Nanobody variants against a bacterial GCN5 family acetyltransferase

Target, a bacterial GCN5 family acetyltransferase: MDVKLLTKDADYEAVLNVMLQLRTSYDYFSLAQQIEKQQENGYQIVYVKSGEDILGVAGFVIGEKLAWGKHIYIDDLVTNTSSRSHGVGACLMKWFKEYATATGCQQIHLDSGVQRFSAHKFYLREGFKIASHHFSLTD

Starting nanobody: QLQLVESGGGLVQAGGSMRLSCAASGSISISIMGWHRQAPGKQRELVAAIFFSQTKYDDSVKGRFTISRDNTKNTVYLQMNSLKVEDTAVYYCARIKGVGYKHDYWGQGTQVTVSS

The two are predicted to dock like this:
Amino acid sequence: MDVKLLTKDADYEAVLNVMLQLRTSYDYFSLAQQIEKQQENGYQIVYVKSGEDILGVAGFVIGEKLAWGKHIYIDDLVTNTSSRSHGVGACLMKWFKEYATATGCQQIHLDSGVQRFSAHKFYLREGFKIASHHFSLTD
Amino acid sequence: QLQLVESGGGLVQAGGSMRLSCAASGSISISIMGWHRQAPGKQRELVAAIFFSQTKYDDSVKGRFTISRDNTKNTVYLQMNSLKVEDTAVYYCARIKGVGYKHDYWGQGTQVTVSS
Repeated sequence: MDVKLLTKDADYEAVLNVMLQLRTSYDYFSLAQQIEKQQENGYQIVYVKSGEDILGVAGFVIGEKLAWGKHIYIDDLVTNTSSRSHGVGACLMKWFKEYATATGCQQIHLDSGVQRFSAHKFYLREGFKIASHHFSLTD
Repeated sequence: QLQLVESGGGLVQAGGSMRLSCAASGSISISIMGWHRQAPGKQRELVAAIFFSQTKYDDSVKGRFTISRDNTKNTVYLQMNSLKVEDTAVYYCARIKGVGYKHDYWGQGTQVTVSS
């Protein structure tokens, strides 16, 4: 399994099609446009490839906050739910831990919806702590 | 700066065909490219877009128009078949960026007139 940062190359289309499995309110064109806009402000995509198959995709930013210092925030993470998907998440997390060291990030943060029980078990297994409640004001 | 130059417009009878070309001054292989049109008294609207192997069409042109590109020539095409009087407009080539079809590069446009 190869872990690669996304550039606009032959893998681009396949990676975005995997991201659409998570961000279902987009179509291919609206997702591509939104990602390009976010990339202007530091959004990056890393993906796991095996042969011609894209097994998992994660979107993230490197940021700085008073509370967290320099950190990676994982905005989007999707893995293929096929028979190989259980190892893909761990592969991405290993890459993030190494990338944090390489870029001088002190912490890794994410939010997971309260209904995503399997994801919560995975993040706890990977060493994440439940650190805060997410509050939203919508409308 | 990327420059876009449209060509191929003109007068055509209803039911006819026409091919528009958009020559780019640089590579478009990794760009979202599109054709828009503006009829008299109307707002500019997206007609077709292309990005890698993906294409998108306005419902009014589906099955009649085909967007394509030749990356070796840095050129985008719009093949228009079964033309209708309602297709009369100035057609613009654009590089599409951001949400909501915002654009950072536009051509000057080429007139297509469909006569009955």

All structures and all effects on binding were computed from models of the complex, not measured.

Trial 1 applied Q54R+K97R to the starting nanobody, the initial working design (residues are numbered sequentially along each chain). Gln54 in CDR2 had hydrogen-bonded to target Glu13 and rested against target Tyr28 and Phe29, while Lys97 in CDR3 had formed a salt bridge with target Glu40. The predicted effect was negative. The variant could not be placed reliably on the target, so no contacts explained the loss, and neither swap could be singled out.

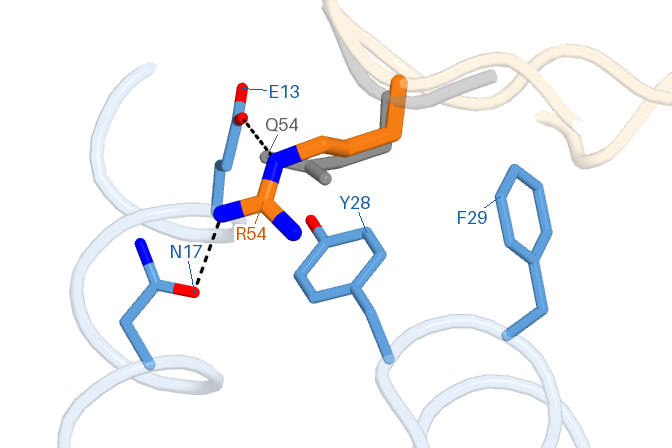
Q54R, with the old side chain in gray, the new one in orange, and target Glu13, Asn17, Tyr28 and Phe29 in blue. The close-ups each come from a single predicted structure, whose polar contacts are dashed; the text counts only contacts that most of the models share.

Trial 2, Q54Y+V99F, replaced the same glutamine along with Val99 in CDR3, which had touched target Gln34. The result was a large predicted loss, with no dependable binding geometry. Two aromatic rings may have been hard to accommodate, though their effects were not separated.

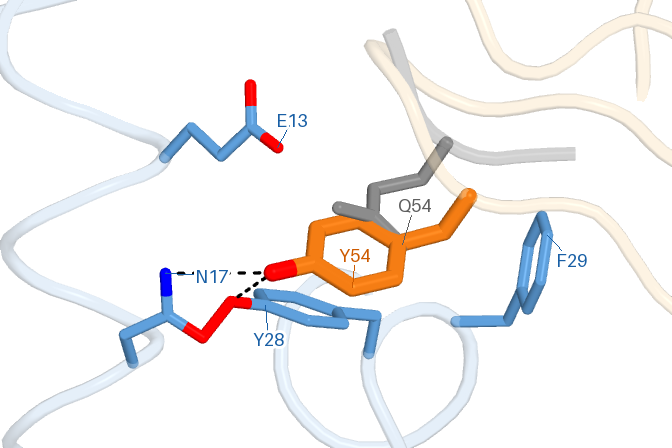
Q54Y beside target Glu13, Asn17, Tyr28 and Phe29.

Trial 3 made the swap I32K in CDR1, where the isoleucine had lain against target Phe29 and Gln33. It was computed to be strongly unfavorable. The position of the nanobody became uncertain. A plausible reason was the cost of partly burying a charged amine against a phenyl ring that had previously met a nonpolar side chain.

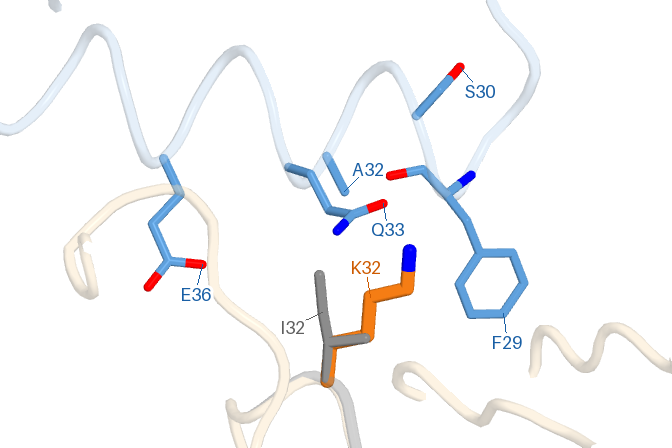
I32K laid onto the earlier design's pose, near target Phe29, Ala32 and Gln33.

Trial 4 was G98S, at a CDR3 glycine whose backbone had hydrogen-bonded to target Gln33. Predicted affinity was much lower, and no convincing complex emerged. Because serine is small, the result suggested that the loop needed either a very close approach to the target helix or a backbone shape that glycine adopts most easily.

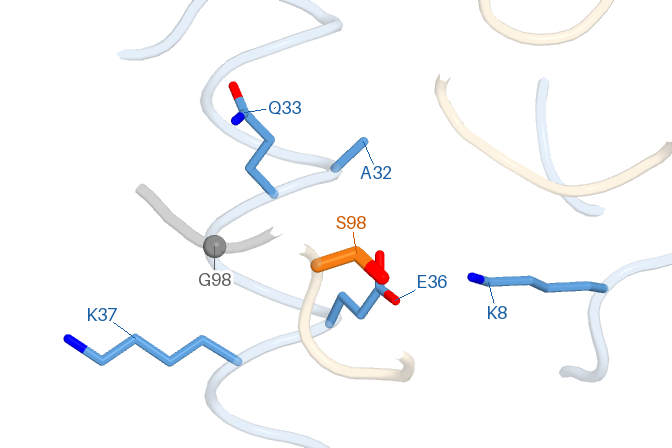
G98S laid onto the earlier design's pose, near target Ala32, Gln33, Glu36 and Lys37.

In trial 5, V99T changed the binder valine that had leaned on target Gln34. The swap was predicted to be tolerated, with essentially no change, and it was not carried forward. Thr99 kept the same contact. Threonine has nearly the size and branching of valine, so shape may have mattered more here than a fully nonpolar surface.

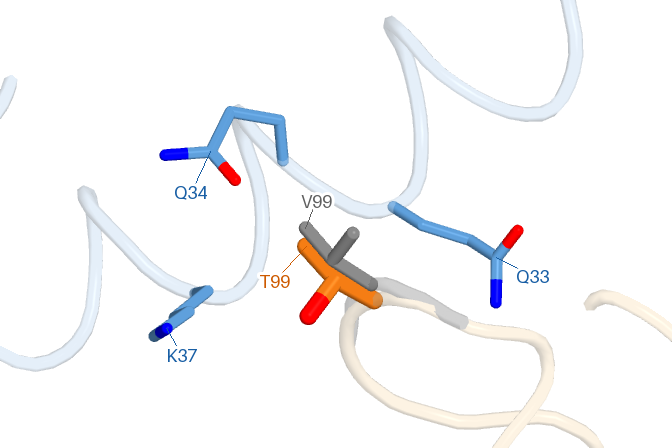
V99T with target Gln33, Gln34 and Lys37.

Trial 6, G98K, returned to the binder glycine with the backbone hydrogen bond to target Gln33. It was predicted to be highly damaging. The model gave no trustworthy arrangement of the two proteins. Although target Glu36 and Glu40 offered negative charge along that helix, any attraction was apparently outweighed by the cost of giving up glycine.

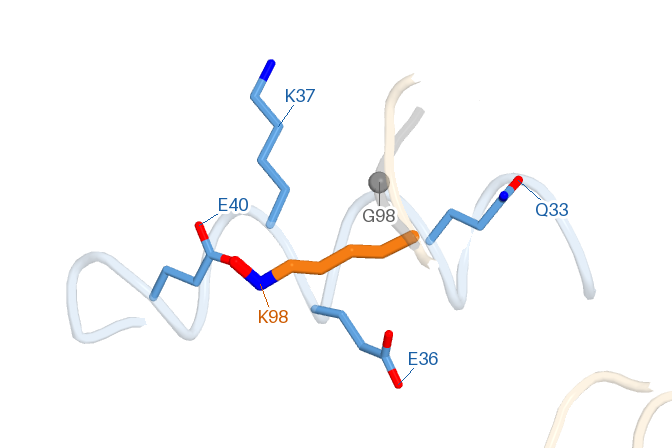
G98K with target Gln33, Glu36, Lys37 and Glu40.

Trial 7 combined I32M+Q54R. Binder Ile32 had contacted target Phe29 and Gln33, and binder Gln54 had contacted target Glu13, Tyr28 and Phe29, with a hydrogen bond to the glutamate. The pair brought a large predicted gain and became the working design. Met32 kept both of the isoleucine's partners, while Arg54 stayed against Tyr28 and Phe29 and now hydrogen-bonded to target Asn17.

The contacts of CDR3 changed as well. Its Gly100 gained a backbone hydrogen bond to target Gln33, its Tyr101 settled against target Phe29, and its Lys97 lost the salt bridge to target Glu40. Flexible, unbranched methionine may have let the loop fit around Phe29, and arginine's length probably brought Asn17 within reach. Neither swap was tested alone, and Q54R had also been part of the predicted loss in trial 1, so the credit belonged to the pair.

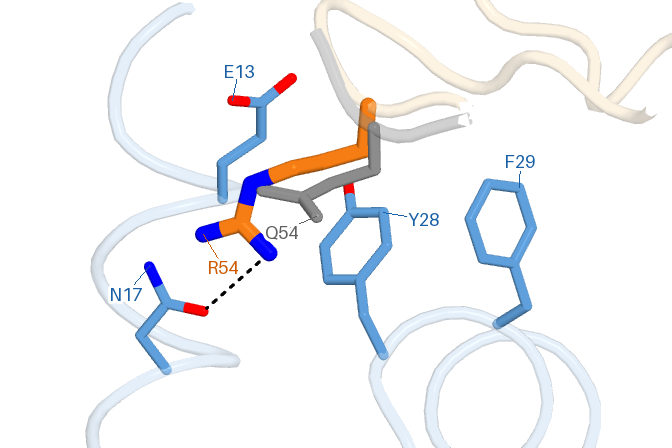
Q54R among target Glu13, Asn17, Tyr28 and Phe29.

Trial 8 introduced G98Q+G100T. In the new working design, Gly98 only grazed target Gln33, and Gly100 supplied the backbone hydrogen bond to it. The predicted effect was strongly negative, and the binding mode was left unresolved. Replacing both glycines probably restricted the shapes open to CDR3, but the earlier swaps at position 98 suggested that G98Q alone might have been enough.

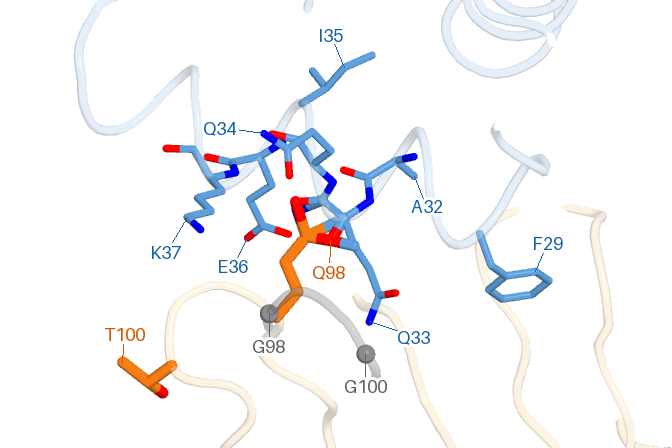
G98Q+G100T along the target stretch from Ala32 to Lys37, with target Phe29 also drawn.

Trial 9 was F51H in CDR2, where the phenylalanine had sat among target Tyr12, Tyr28, Phe29 and Ala32. The swap was predicted to be advantageous and joined I32M+Q54R in the working design. His51 touched both tyrosines and made a hydrogen bond to Tyr28, while the contacts with Phe29 and Ala32 dropped away. A smaller ring with polar nitrogens seemed to suit this tyrosine-lined site, keeping a flat packing surface while adding a bond that phenylalanine's ring could not make.

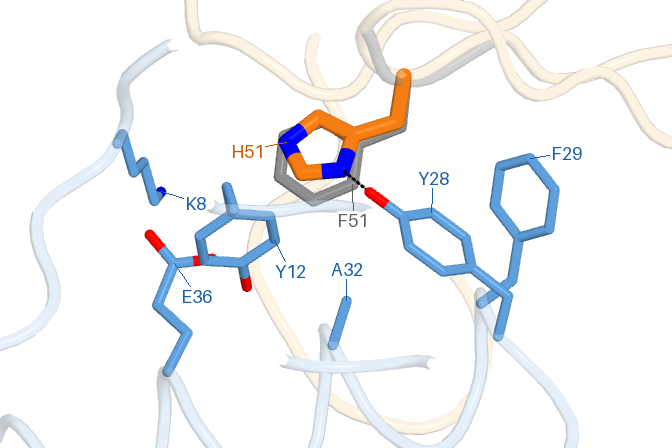
F51H with target Tyr12, Tyr28, Phe29 and Ala32.

Trial 10, Y101S, shortened the CDR3 tyrosine that had lain across target Phe29 and Gln33. Predicted affinity was far lower. Ser101 made only a glancing contact with target Glu40. Binder Val99 lost its contact with target Lys37, and the backbone hydrogen bond to target Gln33 passed from binder Gly100 to binder Lys97. The tyrosine ring therefore appeared both to cover Phe29 and to hold the surrounding loop in position.

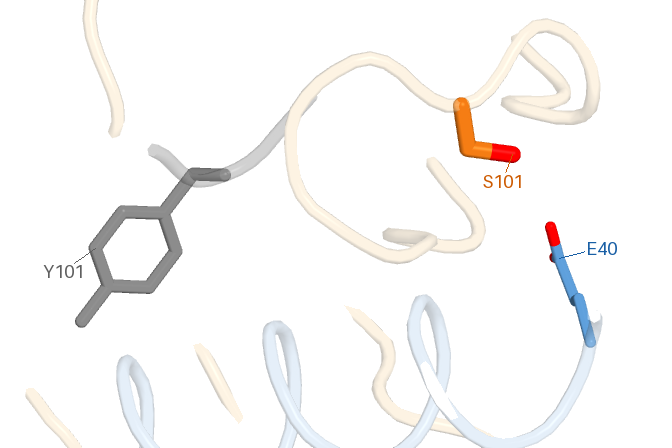
Y101S near target Glu40, with the old binder laid onto the new pose.

Trial 11 paired R54F+Y101F. Binder Arg54 had touched target Glu13, Tyr28 and Phe29 and hydrogen-bonded to target Asn17, while binder Tyr101 had touched target Phe29 and Gln33. The combination was computed to be very unfavorable. Phe54 retained the packing partners but not the bond to Asn17, and Phe101 kept Phe29 but lost Gln33. Both swaps removed polar groups, which suggested that nonpolar contact alone was insufficient at one or both sites.

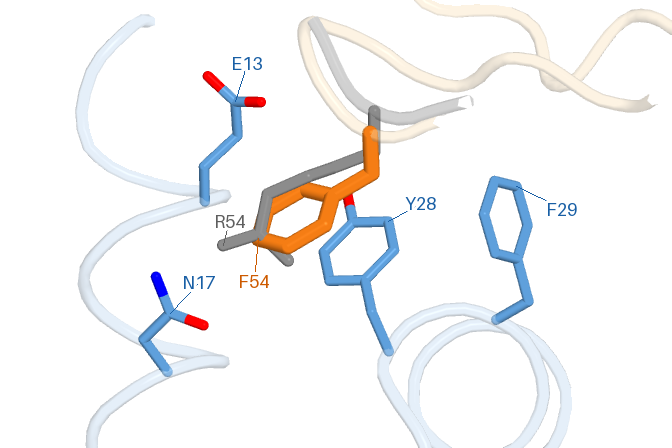
R54F beside target Glu13, Asn17, Tyr28 and Phe29.

Trial 12 was T55V+Y101R. Thr55 in CDR2 had only brushed target Phe29, whereas binder Tyr101 had rested on that ring and on target Gln33. A large predicted loss followed. Val55 remained peripheral, and Arg101 formed a salt bridge with target Glu40. Binder Ile96 and the backbones of binder Lys97 and Val99 made new contacts with Gln33, but Val99 left target Lys37 and binder Gly100 lost its hydrogen bond. The new interactions apparently did not make up for the tyrosine, although a cost from T55V could not be excluded.

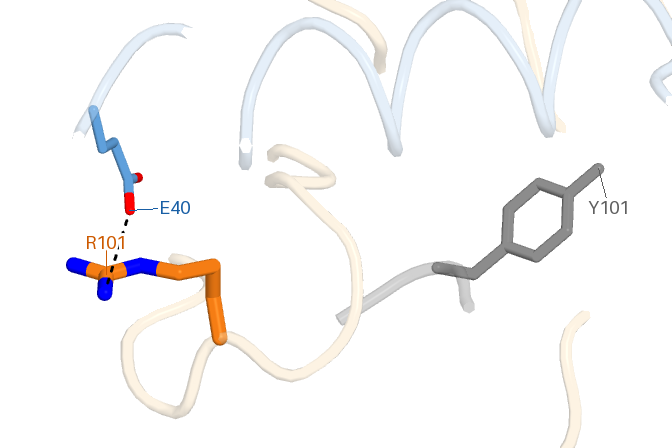
Y101R near target Glu40, with the old binder laid onto the new pose.

In trial 13, H51L+G98L replaced the binder histidine that had met target Tyr12 and Tyr28 and the binder glycine at the edge of target Gln33. The pair was predicted to be severely damaging, and no reliable placement was found. Leucine could not reproduce the histidine's hydrogen bond to Tyr28, but its share of the loss was obscured by the accompanying change at the sensitive glycine.

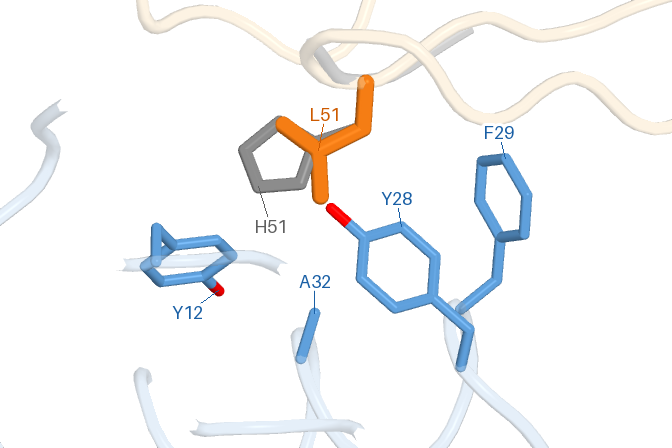
H51L with target Tyr12, Tyr28, Phe29 and Ala32.

Trial 14 tested G98L alone, at the binder glycine that had scarcely reached target Gln33. The predicted effect was again strongly negative, with the complex poorly defined. This swap was thus sufficient for a large loss, leaving the effect of H51L unknown. The value of Gly98 seemed to lie in loop geometry more than in direct contact.

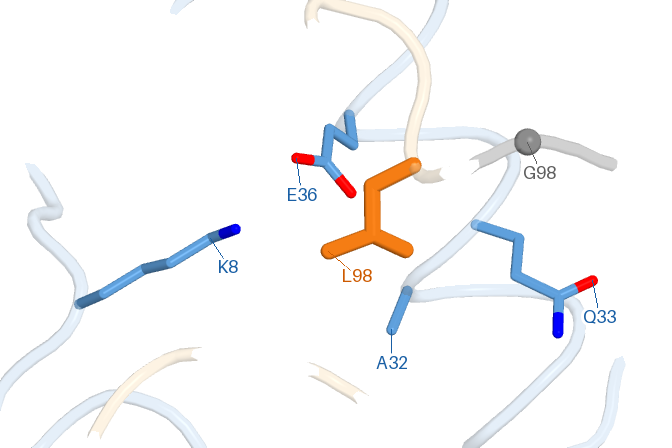
G98L laid onto the earlier design's pose, near target Lys8, Ala32, Gln33 and Glu36.

Trial 15, G98A, added just a methyl group to the same glycine beside target Gln33. Predicted affinity was much lower. Ala98 itself contacted target Gln33, Glu36 and Lys37, but its neighbors in the loop let go: Val99 of target Lys37, Gly100 of target Gln33, and Tyr101 of target Phe29. Even this small side chain seemed to displace CDR3, which offered a common explanation for every swap at position 98.

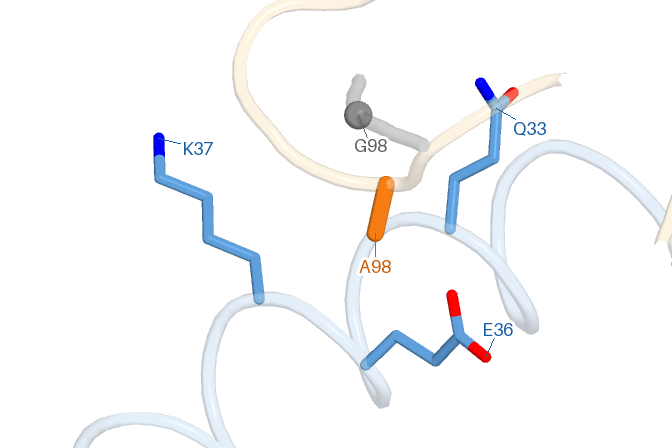
G98A with target Gln33, Glu36 and Lys37.

Trial 16 made the swap Y101V, removing the binder ring that had contacted target Phe29 and Gln33. It was computed to be highly unfavorable. Val101 merely skimmed target Glu40, and the loop's contacts changed as they had with serine: Val99 left target Lys37, and Lys97 replaced Gly100 in bonding to target Gln33. Being nonpolar was apparently not enough, probably because valine lacked the reach and flat face of the ring.

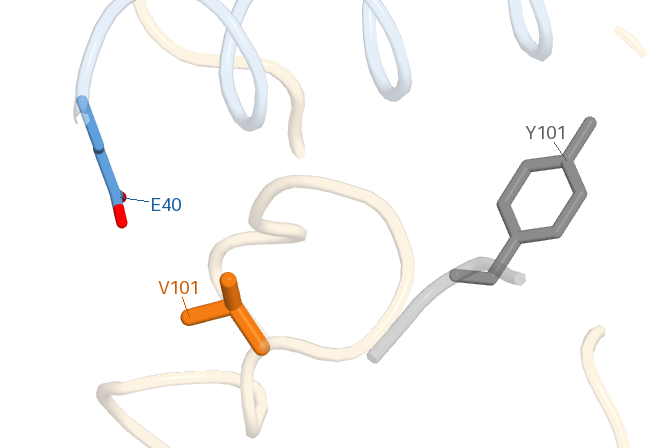
Y101V near target Glu40, with the old binder laid onto the new pose.

Trial 17 combined V99N+Y101H. Binder Val99 had rested on target Gln33 and Lys37, and binder Tyr101 on target Phe29 and Gln33. The outcome was a large predicted loss. Asn99 touched Gln33 and formed a backbone-to-backbone hydrogen bond with it, while His101 had only slight contact with target Glu40. The salt bridges from binder Lys56 to target Asp27 and from binder Lys97 to target Glu36 disappeared, as did the hydrogen bond from binder Gly100. Histidine may have been too small or polar to stay on Phe29, though either swap could have contributed.

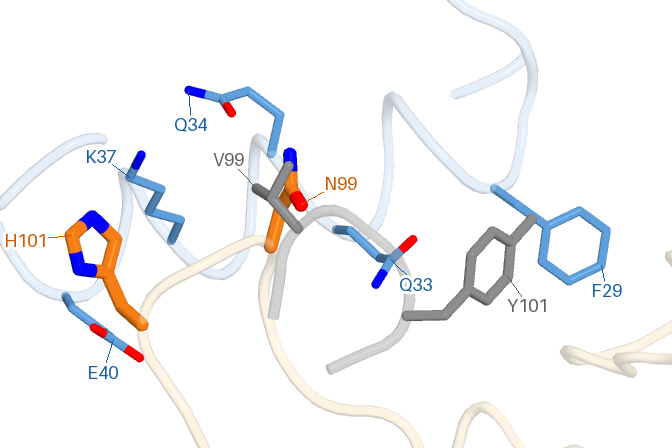
V99N+Y101H with target Phe29, Gln33, Gln34, Lys37 and Glu40.

Trial 18 was F52Y+Y101R. Phe52 in CDR2 had touched target Lys8, Tyr12 and Glu13, and binder Tyr101 had touched target Phe29 and Gln33. The pair was predicted to be very damaging. Tyr52 traded Lys8 for target Asp9, hydrogen-bonding to its backbone, and Arg101 again paired with target Glu40. Binder Lys97 lost its salt bridge to target Glu36, and binder Gly100 its bond to Gln33. The resemblance to trial 12 pointed toward Y101R, but neither swap was isolated.

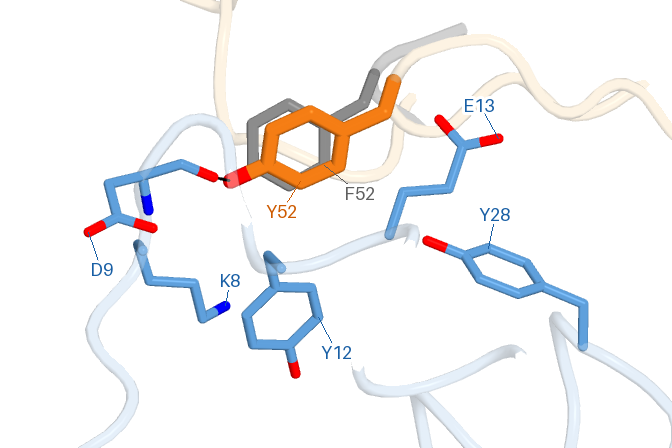
F52Y with target Lys8, Asp9, Tyr12 and Glu13.

The best design overall carried I32M+F51H+Q54R. Its predicted affinity was much higher than that of the starting nanobody, and its interface was modelled with moderate confidence.

Final nanobody: QLQLVESGGGLVQAGGSMRLSCAASGSISISMMGWHRQAPGKQRELVAAIHFSRTKYDDSVKGRFTISRDNTKNTVYLQMNSLKVEDTAVYYCARIKGVGYKHDYWGQGTQVTVSS

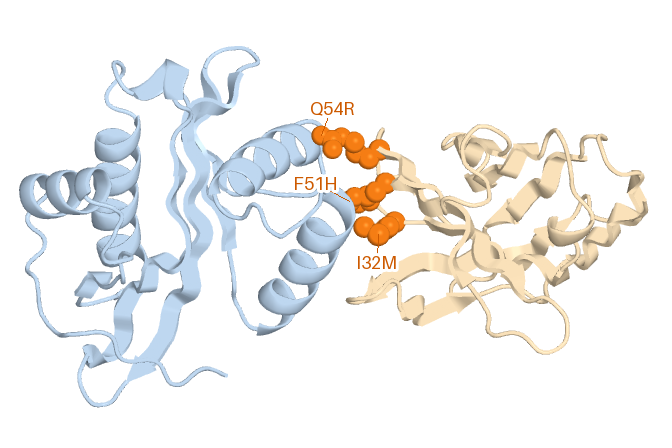
The whole final complex, with the target in pale blue, the binder in pale orange and the side chains changed by I32M+F51H+Q54R as orange spheres.

The predictions favored a binder that surrounded target Phe29, using Met32, Ala49, Arg54, Lys56 and Tyr101. Methionine at binder position 32 and arginine at 54 were favored as a pair, with the arginine reaching target Asn17. Position 51 did best with histidine, a small ring able to hydrogen-bond to target Tyr28. Supporting contacts, not tested individually, ran from binder Ile30 and Phe52 to target Lys8, from binder Ser53 to target Glu13, and from binder Lys56 and Lys97 to target Asp27 and Glu36, respectively.

In CDR3, the predictions favored glycine at 98, the backbone bond from Gly100 to target Gln33, and tyrosine at 101. A small branched residue suited position 99, where threonine matched valine in the starting design. They argued against lysine at 32, any of the side chains tried at 98, and small residues at 101. They also disfavored new contacts, even a salt bridge to target Glu40, that came at the price of the loop's hold on target Phe29 and Gln33.